Substitutions in a nanobody designed against a VRR-NUC domain-containing protein

The target, a VRR-NUC domain-containing protein, had the sequence: MKETTLEKYLVKEITKLNGLCLKWVAPGTRGVPDRIIIMPEGKTYFVEMKQEKGKLHPLQKYVHRQFENRDHRVYVLWNKEQVNTFIRMVGGTFGD

The starting nanobody, numbered sequentially along its chain, was: EVQLVESGGGLVQAGGSLRLSCVASGIIVRRIQMAWYRQPPGNERDWVATIVGRLEMYADSVKGRFTVSRDNAKNTLYLQMNSLEPEDTATYYCWDRYDDIWGQGTLVTVSS

Structure prediction before any mutation:
Amino acid sequence: MKETTLEKYLVKEITKLNGLCLKWVAPGTRGVPDRIIIMPEGKTYFVEMKQEKGKLHPLQKYVHRQFENRDHRVYVLWNKEQVNTFIRMVGGTFGD
Amino acid sequence: EVQLVESGGGLVQAGGSLRLSCVASGIIVRRIQMAWYRQPPGNERDWVATIVGRLEMYADSVKGRFTVSRDNAKNTLYLQMNSLEPEDTATYYCWDRYDDIWGQGTLVTVSS
């Protein structure tokens, strides 16, 4: 499945759960995750959409590490099974 | 230098269990996204499982049978494989998604 098709699917499914799946930028900081996901009850998630073996740019690696060092996960997703599992987690099927 | 070394593969009968290990050096396993892949004979590598923080993600073909986990003290990623089927026969690889580094693989053969 193409990355853009998979990203559109993610946006659609998050919207069904009353979430916001937003593209965002941080001026002055390149490499932030593609999407910030805002869910009810104050939950926030970060997602990077990639082709299966697509490389993370060095700036993405750096920024992802900064997030991880502060206990904020960046979920790198590249197939529908992963996206579906992520959706079930944010919809409350799995604990976080 | 980043290195990943898989072990624990072998010959097992259908219905059996194996636990694979992936010992990492040069990286901190808990701070990156790690995955298991498998390459059946004559086929491409297929995704098996991923762990990100506390989230475990599985291919539909292994859900309920396989469990990915890690031991942060030993900097080791695990794959517990239960209820093995002949279709699970493959070389299993761990992958550091973050650095795009693969292990050498460990062969799992499931006989009928």

All structures and effects described here were computed, and none was confirmed by experiment.

The first mutant, Leu55Met, altered a CDR2 residue of the binder that lay against the target's Tyr75, Phe86 and Met89. It came out behind the starting design in the prediction. Methionine kept the same partners, and CDR3 even gained polar contacts, so the contacts did not explain the loss.

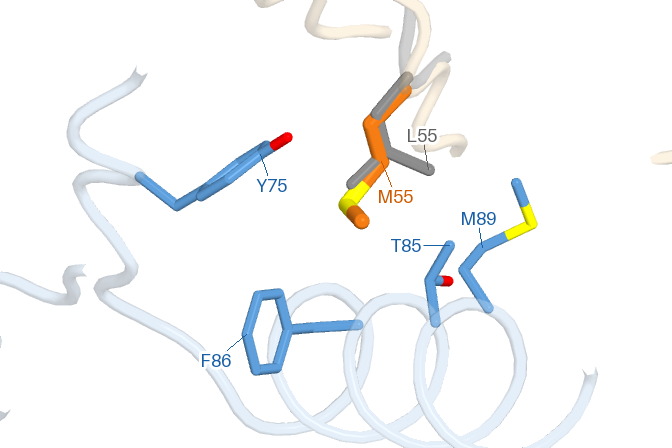
Leu55Met (old side chain gray, new orange) beside target Tyr75, Phe86 and Met89 (blue). Dashes in these pictures mark polar contacts in a single prediction; the description keeps to bonds found in a majority of the models.

Val52Leu/Trp95Tyr changed a CDR2 valine resting on target Tyr75 and a CDR3 tryptophan resting on target Trp78. The modelled interaction got much weaker. No reliable binding pose emerged, and neither substitution could be blamed alone.

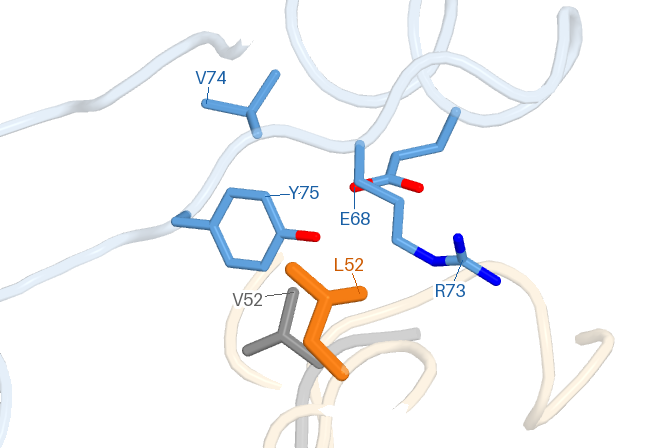
Val52Leu near target Arg73, Val74 and Tyr75.

Leu55Phe/Asp99Asn replaced the same leucine as the first mutant, together with a CDR3 aspartate that only grazed target Lys61. This was a far poorer predicted binder, again without a dependable pose. The bulkier ring, the lost charge or both could have been responsible.

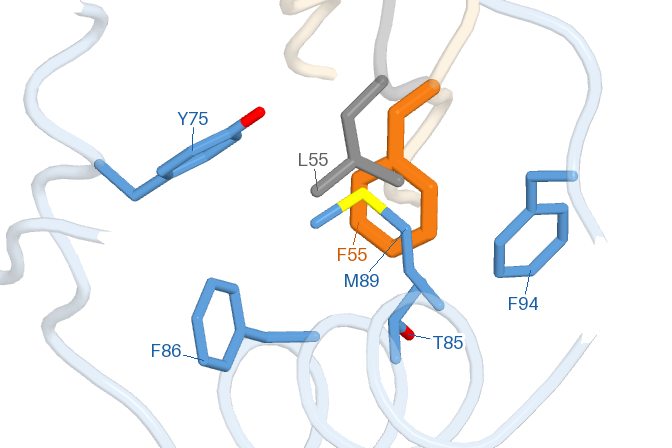
Leu55Phe near target Tyr75, Phe86 and Met89.

Tyr98Leu removed a CDR3 tyrosine that lay along the target helix at Lys61, His64 and Arg65 and hydrogen-bonded to its backbone. The mutant came out ahead in the prediction and became the current lead. Leucine covered the same residues without the hydrogen bonds, while the binder's Arg31 gained a backbone hydrogen bond to target Arg73. A compact nonpolar side chain may have fitted this helix better than a phenol.

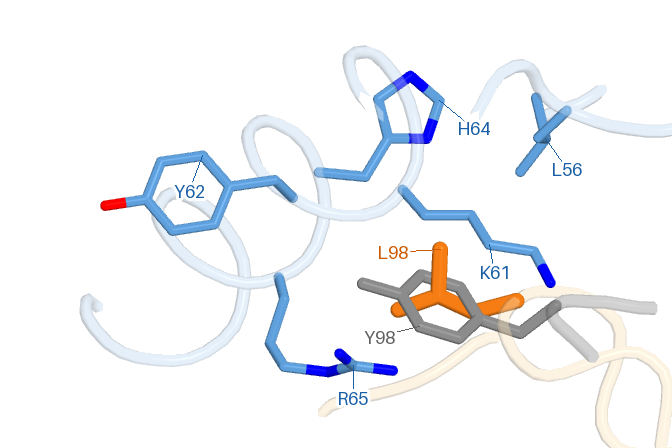
Tyr98Leu beside target Lys61, His64 and Arg65.

Met57Val/Leu98Tyr shortened a CDR2 methionine that touched target Leu77, Gln82 and Thr85, and put tyrosine back against the Lys61 helix. The pair was expected to be a much weaker binder than the current lead. Tyrosine regained its hydrogen bonds, while valine touched Glu81 and no longer reached Leu77. Undoing the previous gain probably contributed, and the valine's share could not be separated.

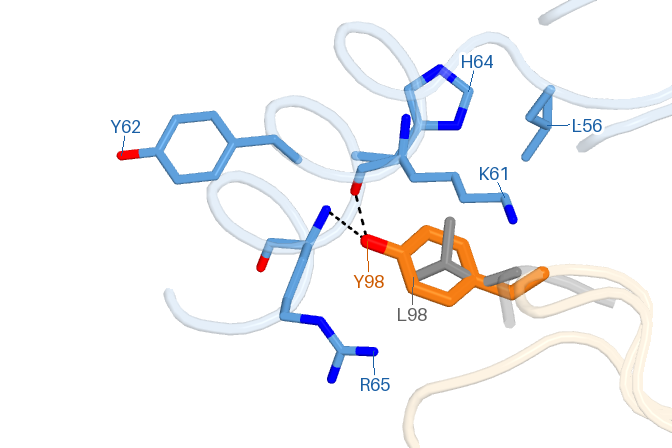
Leu98Tyr beside target Lys61, His64 and Arg65.

Asp99His replaced an aspartate that, in the current lead, formed a salt bridge with target Arg65. The modelled interaction weakened sharply. Histidine hardly reached the arginine, and the binder's Arg31 lost its bond to target Arg73. A mostly neutral ring was presumably a poor substitute for a carboxylate facing a positive charge.

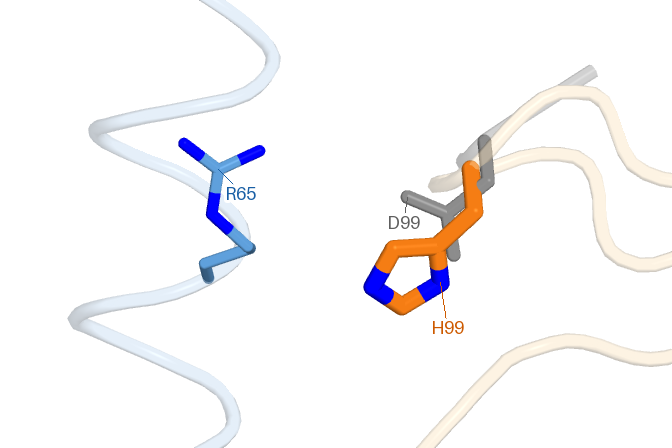
Asp99His near target Arg65.

Arg97Val exchanged a CDR3 arginine that touched target Val76 and hydrogen-bonded to the backbone of Gly54. It was a better predicted binder and, with Leu98 retained, took over as the current lead. Valine contacted both Val76 and Trp78, and the binder's framework Tyr37 gained a hydrogen bond and packing with that tryptophan. A small hydrophobic residue seemed to suit this nonpolar patch better than a long, charged one.

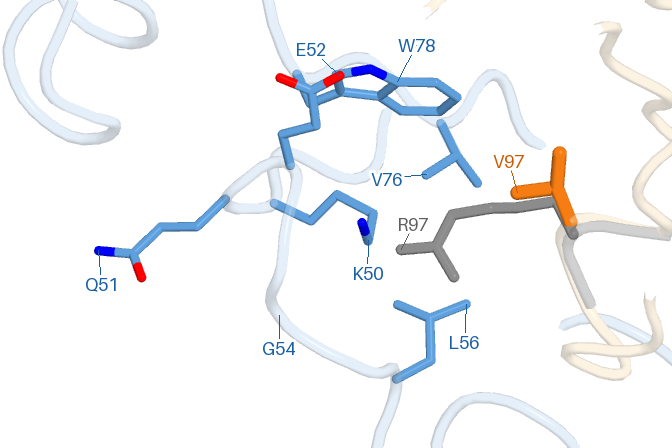
Arg97Val among target Gly54, Val76 and Trp78.

Asp99Glu lengthened the acid paired with target Arg65. The prediction was essentially unchanged, and aspartate was kept. Glutamate preserved the salt bridge, which, alongside the histidine result, suggested that charge mattered more here than length.

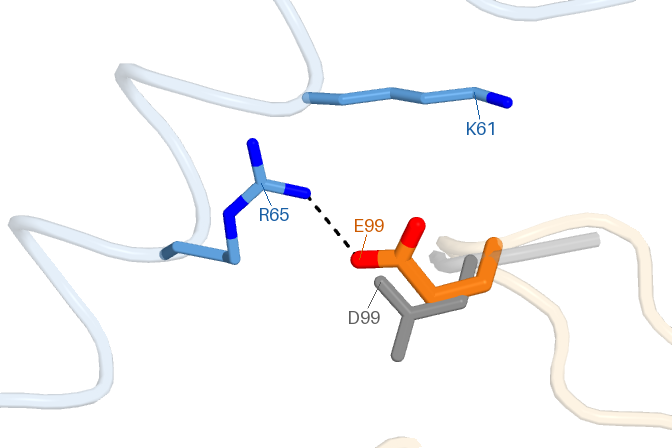
Asp99Glu near target Lys61 and Arg65.

Leu55Ile put an isomer in place of the leucine, which by then touched target Tyr75, Thr85, Phe86 and Met89. The mutant fell far behind in the prediction and had no trustworthy pose. Since size and hydrophobicity were conserved, the site appeared sensitive to shape, perhaps disfavoring a branch next to the backbone.

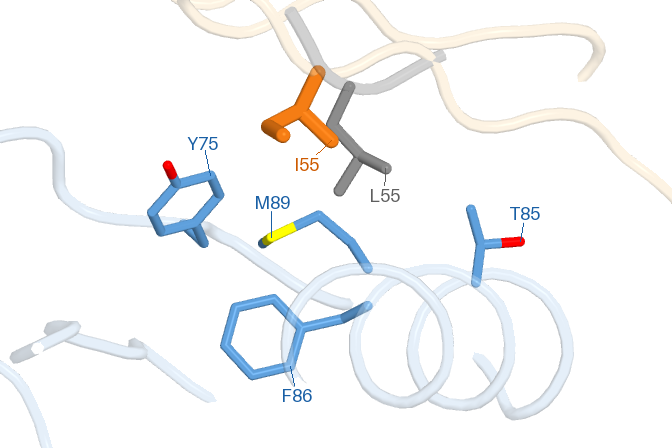
Leu55Ile near target Tyr75, Thr85, Phe86 and Met89.

Val29Ser/Val52Ile combined a CDR1 position lacking steady target contact with the valine that lay on target Arg73 and Tyr75. The modelled interaction stayed about level, and neither substitution was adopted. Serine only brushed Arg65 and isoleucine kept the valine's partners, consistent with little net change.

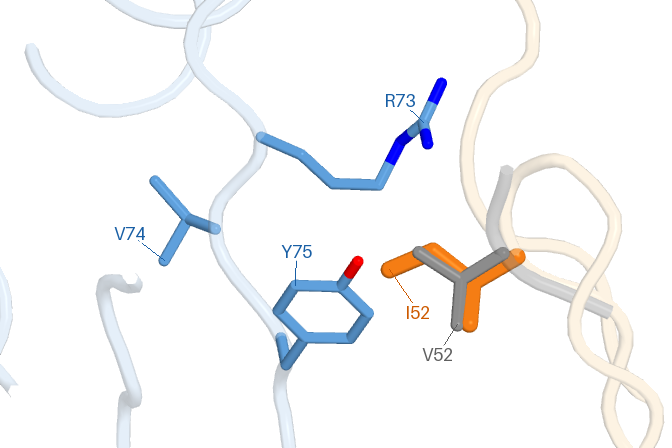
Val52Ile beside target Arg73, Val74 and Tyr75.

Gln33Pro replaced a CDR1 glutamine that rested on target Val76 and hydrogen-bonded to its backbone. The result was a much poorer predicted binder. Proline made only glancing contact with Glu68 and Val74, and the binder's Tyr37 lost its hold on target Glu52 and Trp78. The glutamine's amide, which proline could not mimic, probably anchored the binder to the target strand.

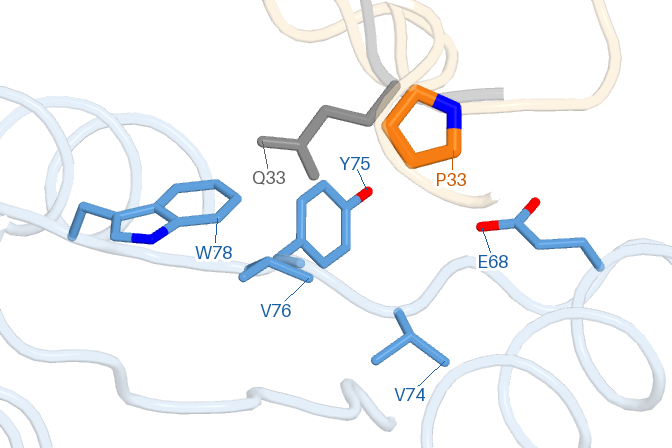
Gln33Pro near target Glu68, Val74 and Val76.

Ile32Pro/Val52Ile altered a CDR1 isoleucine with no consistent target partner and again enlarged the valine on target Arg73 and Tyr75. The modelled interaction got stronger, and both substitutions joined Val97 and Leu98 in the current lead. Proline settled against target Glu68, while Ile52 kept the valine's contacts. The binder's Arg30 gained hydrogen bonds with target Arg65 and Glu68 and a salt bridge to Asp71. CDR1 may have sat more favorably, although this mutant alone could not apportion the gain.

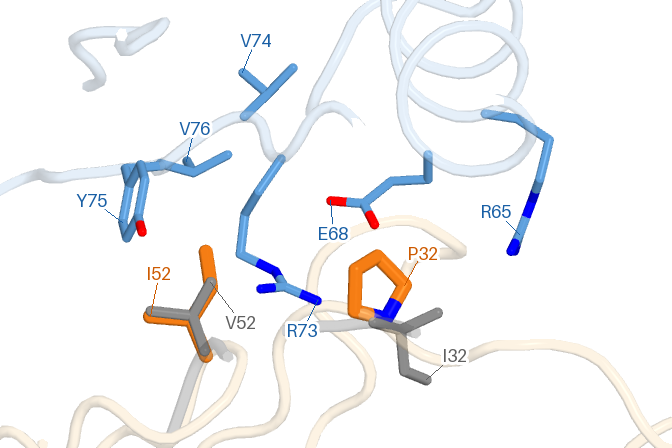
Ile32Pro and Val52Ile near target Arg65, Glu68, Arg73 and Tyr75.

Ile52Tyr placed an aromatic ring where isoleucine had covered target Arg73 and Tyr75. It came out far behind the current lead in the prediction. Tyrosine added hydrogen bonds to Glu68 and the Val74 backbone, but the binder's Tyr37 lost target Lys53 and Trp78. The larger side chain may have shifted the binder, making local contacts at the expense of distant ones.

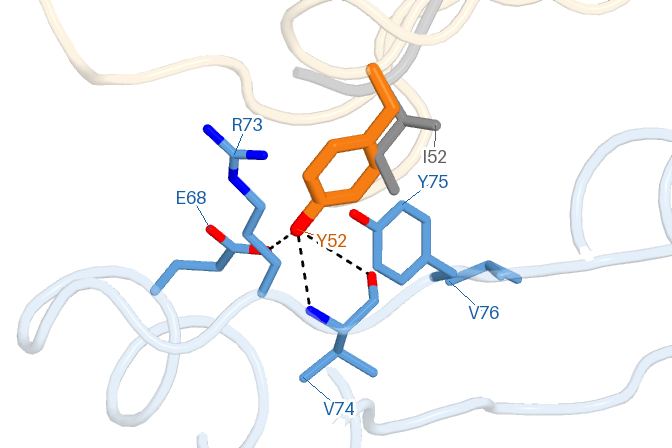
Ile52Tyr among target Glu68, Arg73, Val74 and Tyr75.

Pro32Ser removed the proline lying against target Glu68. Predicted binding was about the same, and proline stayed. Serine had no stable partner and the binder's Arg30 lost its hydrogen bonds to target Arg65 and Glu68, although Arg31 gained a salt bridge to Asp71. Proline itself therefore seemed dispensable, and the earlier gain may have owed more to removing the bulkier isoleucine.

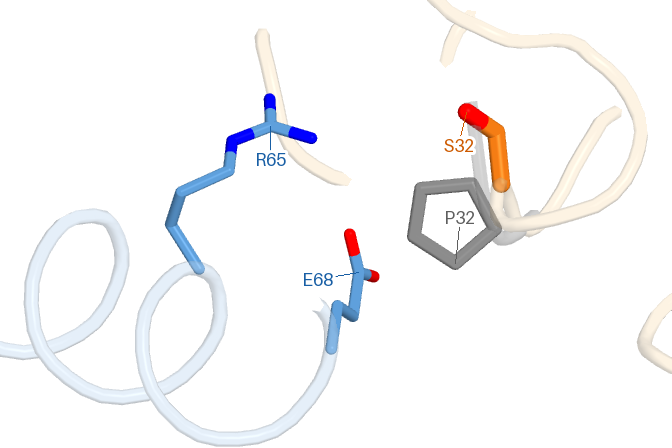
Pro32Ser near target Arg65 and Glu68.

Met57Gln introduced a polar residue of similar length where methionine touched target Leu77, Gln82 and Thr85. The mutant was expected to be a weaker binder. Glutamine hydrogen-bonded to the Gln82 backbone but lost Leu77, suggesting that the new bond did not make up for the hydrophobic contact.

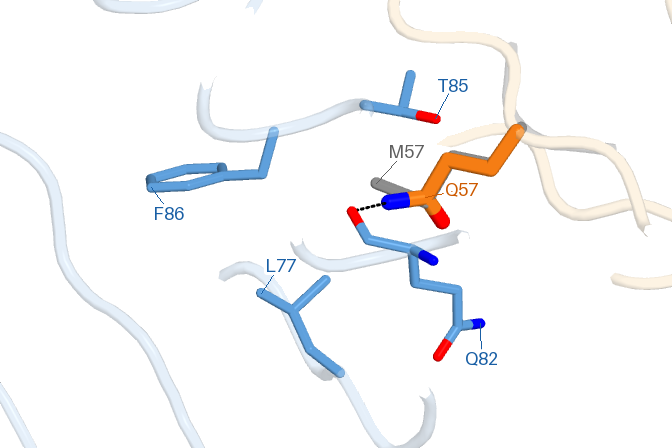
Met57Gln near target Leu77, Gln82 and Thr85.

Met57Ile/Ala59Asn changed that methionine again, along with a CDR2 alanine in faint contact with target Glu81. The modelled interaction got weaker. Asparagine remained peripheral, and the binder's Asp60 lost its backbone hydrogen bond to Glu81. Isoleucine, like valine and glutamine before it, missed Leu77, a plausible cause that this double mutant could not isolate.

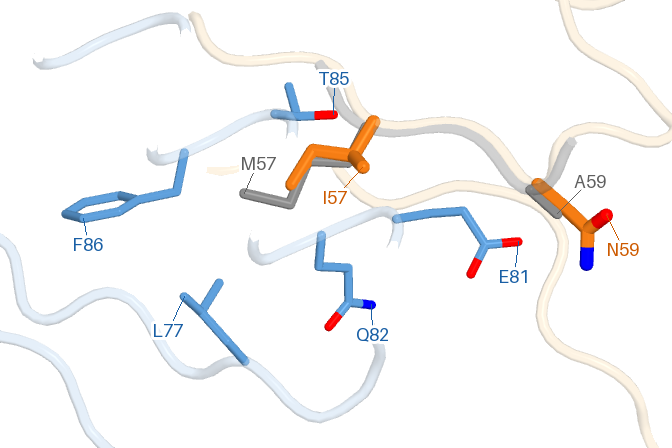
Met57Ile and Ala59Asn near target Leu77, Glu81, Gln82 and Thr85.

Gly53Asp added an acidic side chain at a CDR2 glycine that scarcely met target Arg73. The mutant drew level with the current lead in the prediction and was not retained. Aspartate lay against the arginine without forming a salt bridge, while the binder's Ile52 lost that contact, so one contact may simply have replaced another.

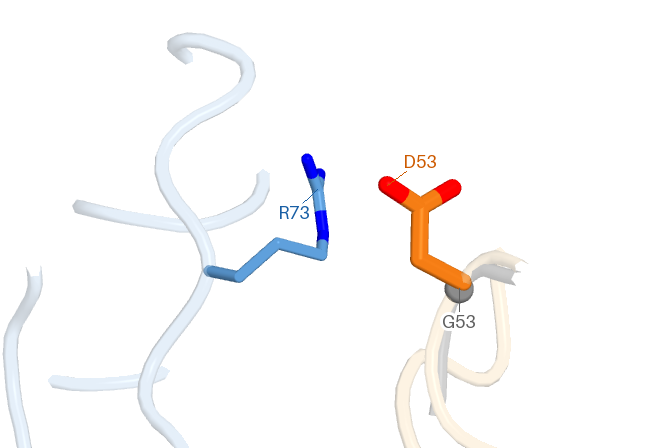
Gly53Asp beside target Arg73.

Ile52Val restored the original residue in place of the isoleucine on target Arg73 and Tyr75. The modelled interaction hardly changed, and isoleucine remained. Valine touched the same residues, which pointed to position 32 as the likelier source of the gain from Ile32Pro/Val52Ile.

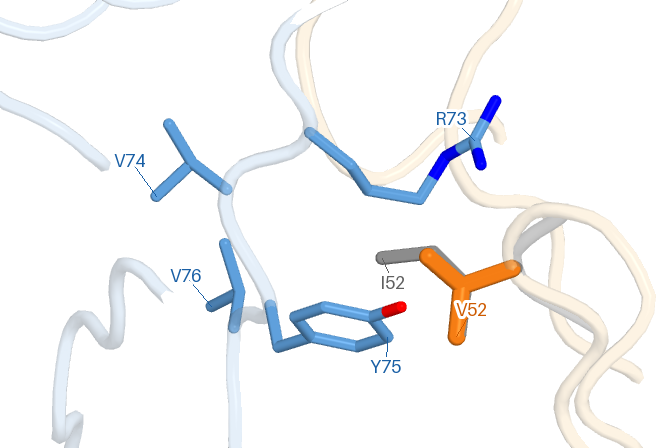
Ile52Val beside target Arg73 and Tyr75.

Leu55Lys put a charge where leucine contacted target Tyr75, Thr85 and Met89. This mutant was expected to bind far more weakly. Of those partners lysine kept only Met89, and the binder's Gln33 and Tyr37 lost contacts with target Val76 and Trp78, respectively. A charged side chain was probably ill suited to this largely nonpolar surface, and the binder appeared to shift.

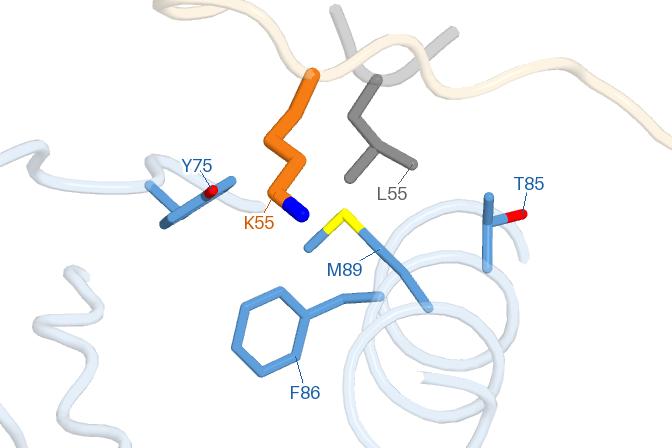
Leu55Lys near target Tyr75, Thr85, Phe86 and Met89.

The best design overall was Ile32Pro/Val52Ile/Arg97Val/Tyr98Leu, a far better predicted binder than the start, with a confidently modelled interface. Its sequence was: EVQLVESGGGLVQAGGSLRLSCVASGIIVRRPQMAWYRQPPGNERDWVATIIGRLEMYADSVKGRFTVSRDNAKNTLYLQMNSLEPEDTATYYCWDVLDDIWGQGTLVTVSS

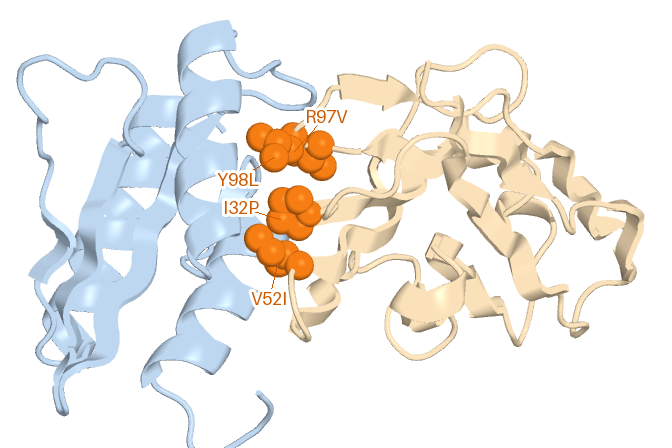
The final complex, with the target in pale blue, the binder in pale orange and the side chains that differ from the start as orange spheres.

Taken together, the predictions favored closely fitting nonpolar side chains on the target's Tyr75 to Trp78 strand and the neighboring helices. In CDR2, the binder fared best with leucine at 55, against target Tyr75, Thr85 and Met89, and methionine at 57, which reached Leu77. Either valine or isoleucine served at 52. In CDR3, valine at 97 suited target Val76 and Trp78, and leucine at 98 suited the helix bearing Lys61, His64 and Arg65. The binder's Tyr37, Trp47 and Trp95 also surrounded target Trp78, although none was tested alone.

The polar features favored were glutamine at binder position 33, bonded to the target's Val76 backbone, and either acid at 99, facing Arg65. Position 32 accepted proline or serine. The predictions argued against any tested replacement of Leu55, tyrosine at 52, proline at 33, histidine at 99, and residues at 57 that missed target Leu77. They also cautioned against adding hydrogen bonds at the cost of fit, since the extra bonds made by Tyr52, Gln57 and Tyr98 all accompanied weaker modelled binding.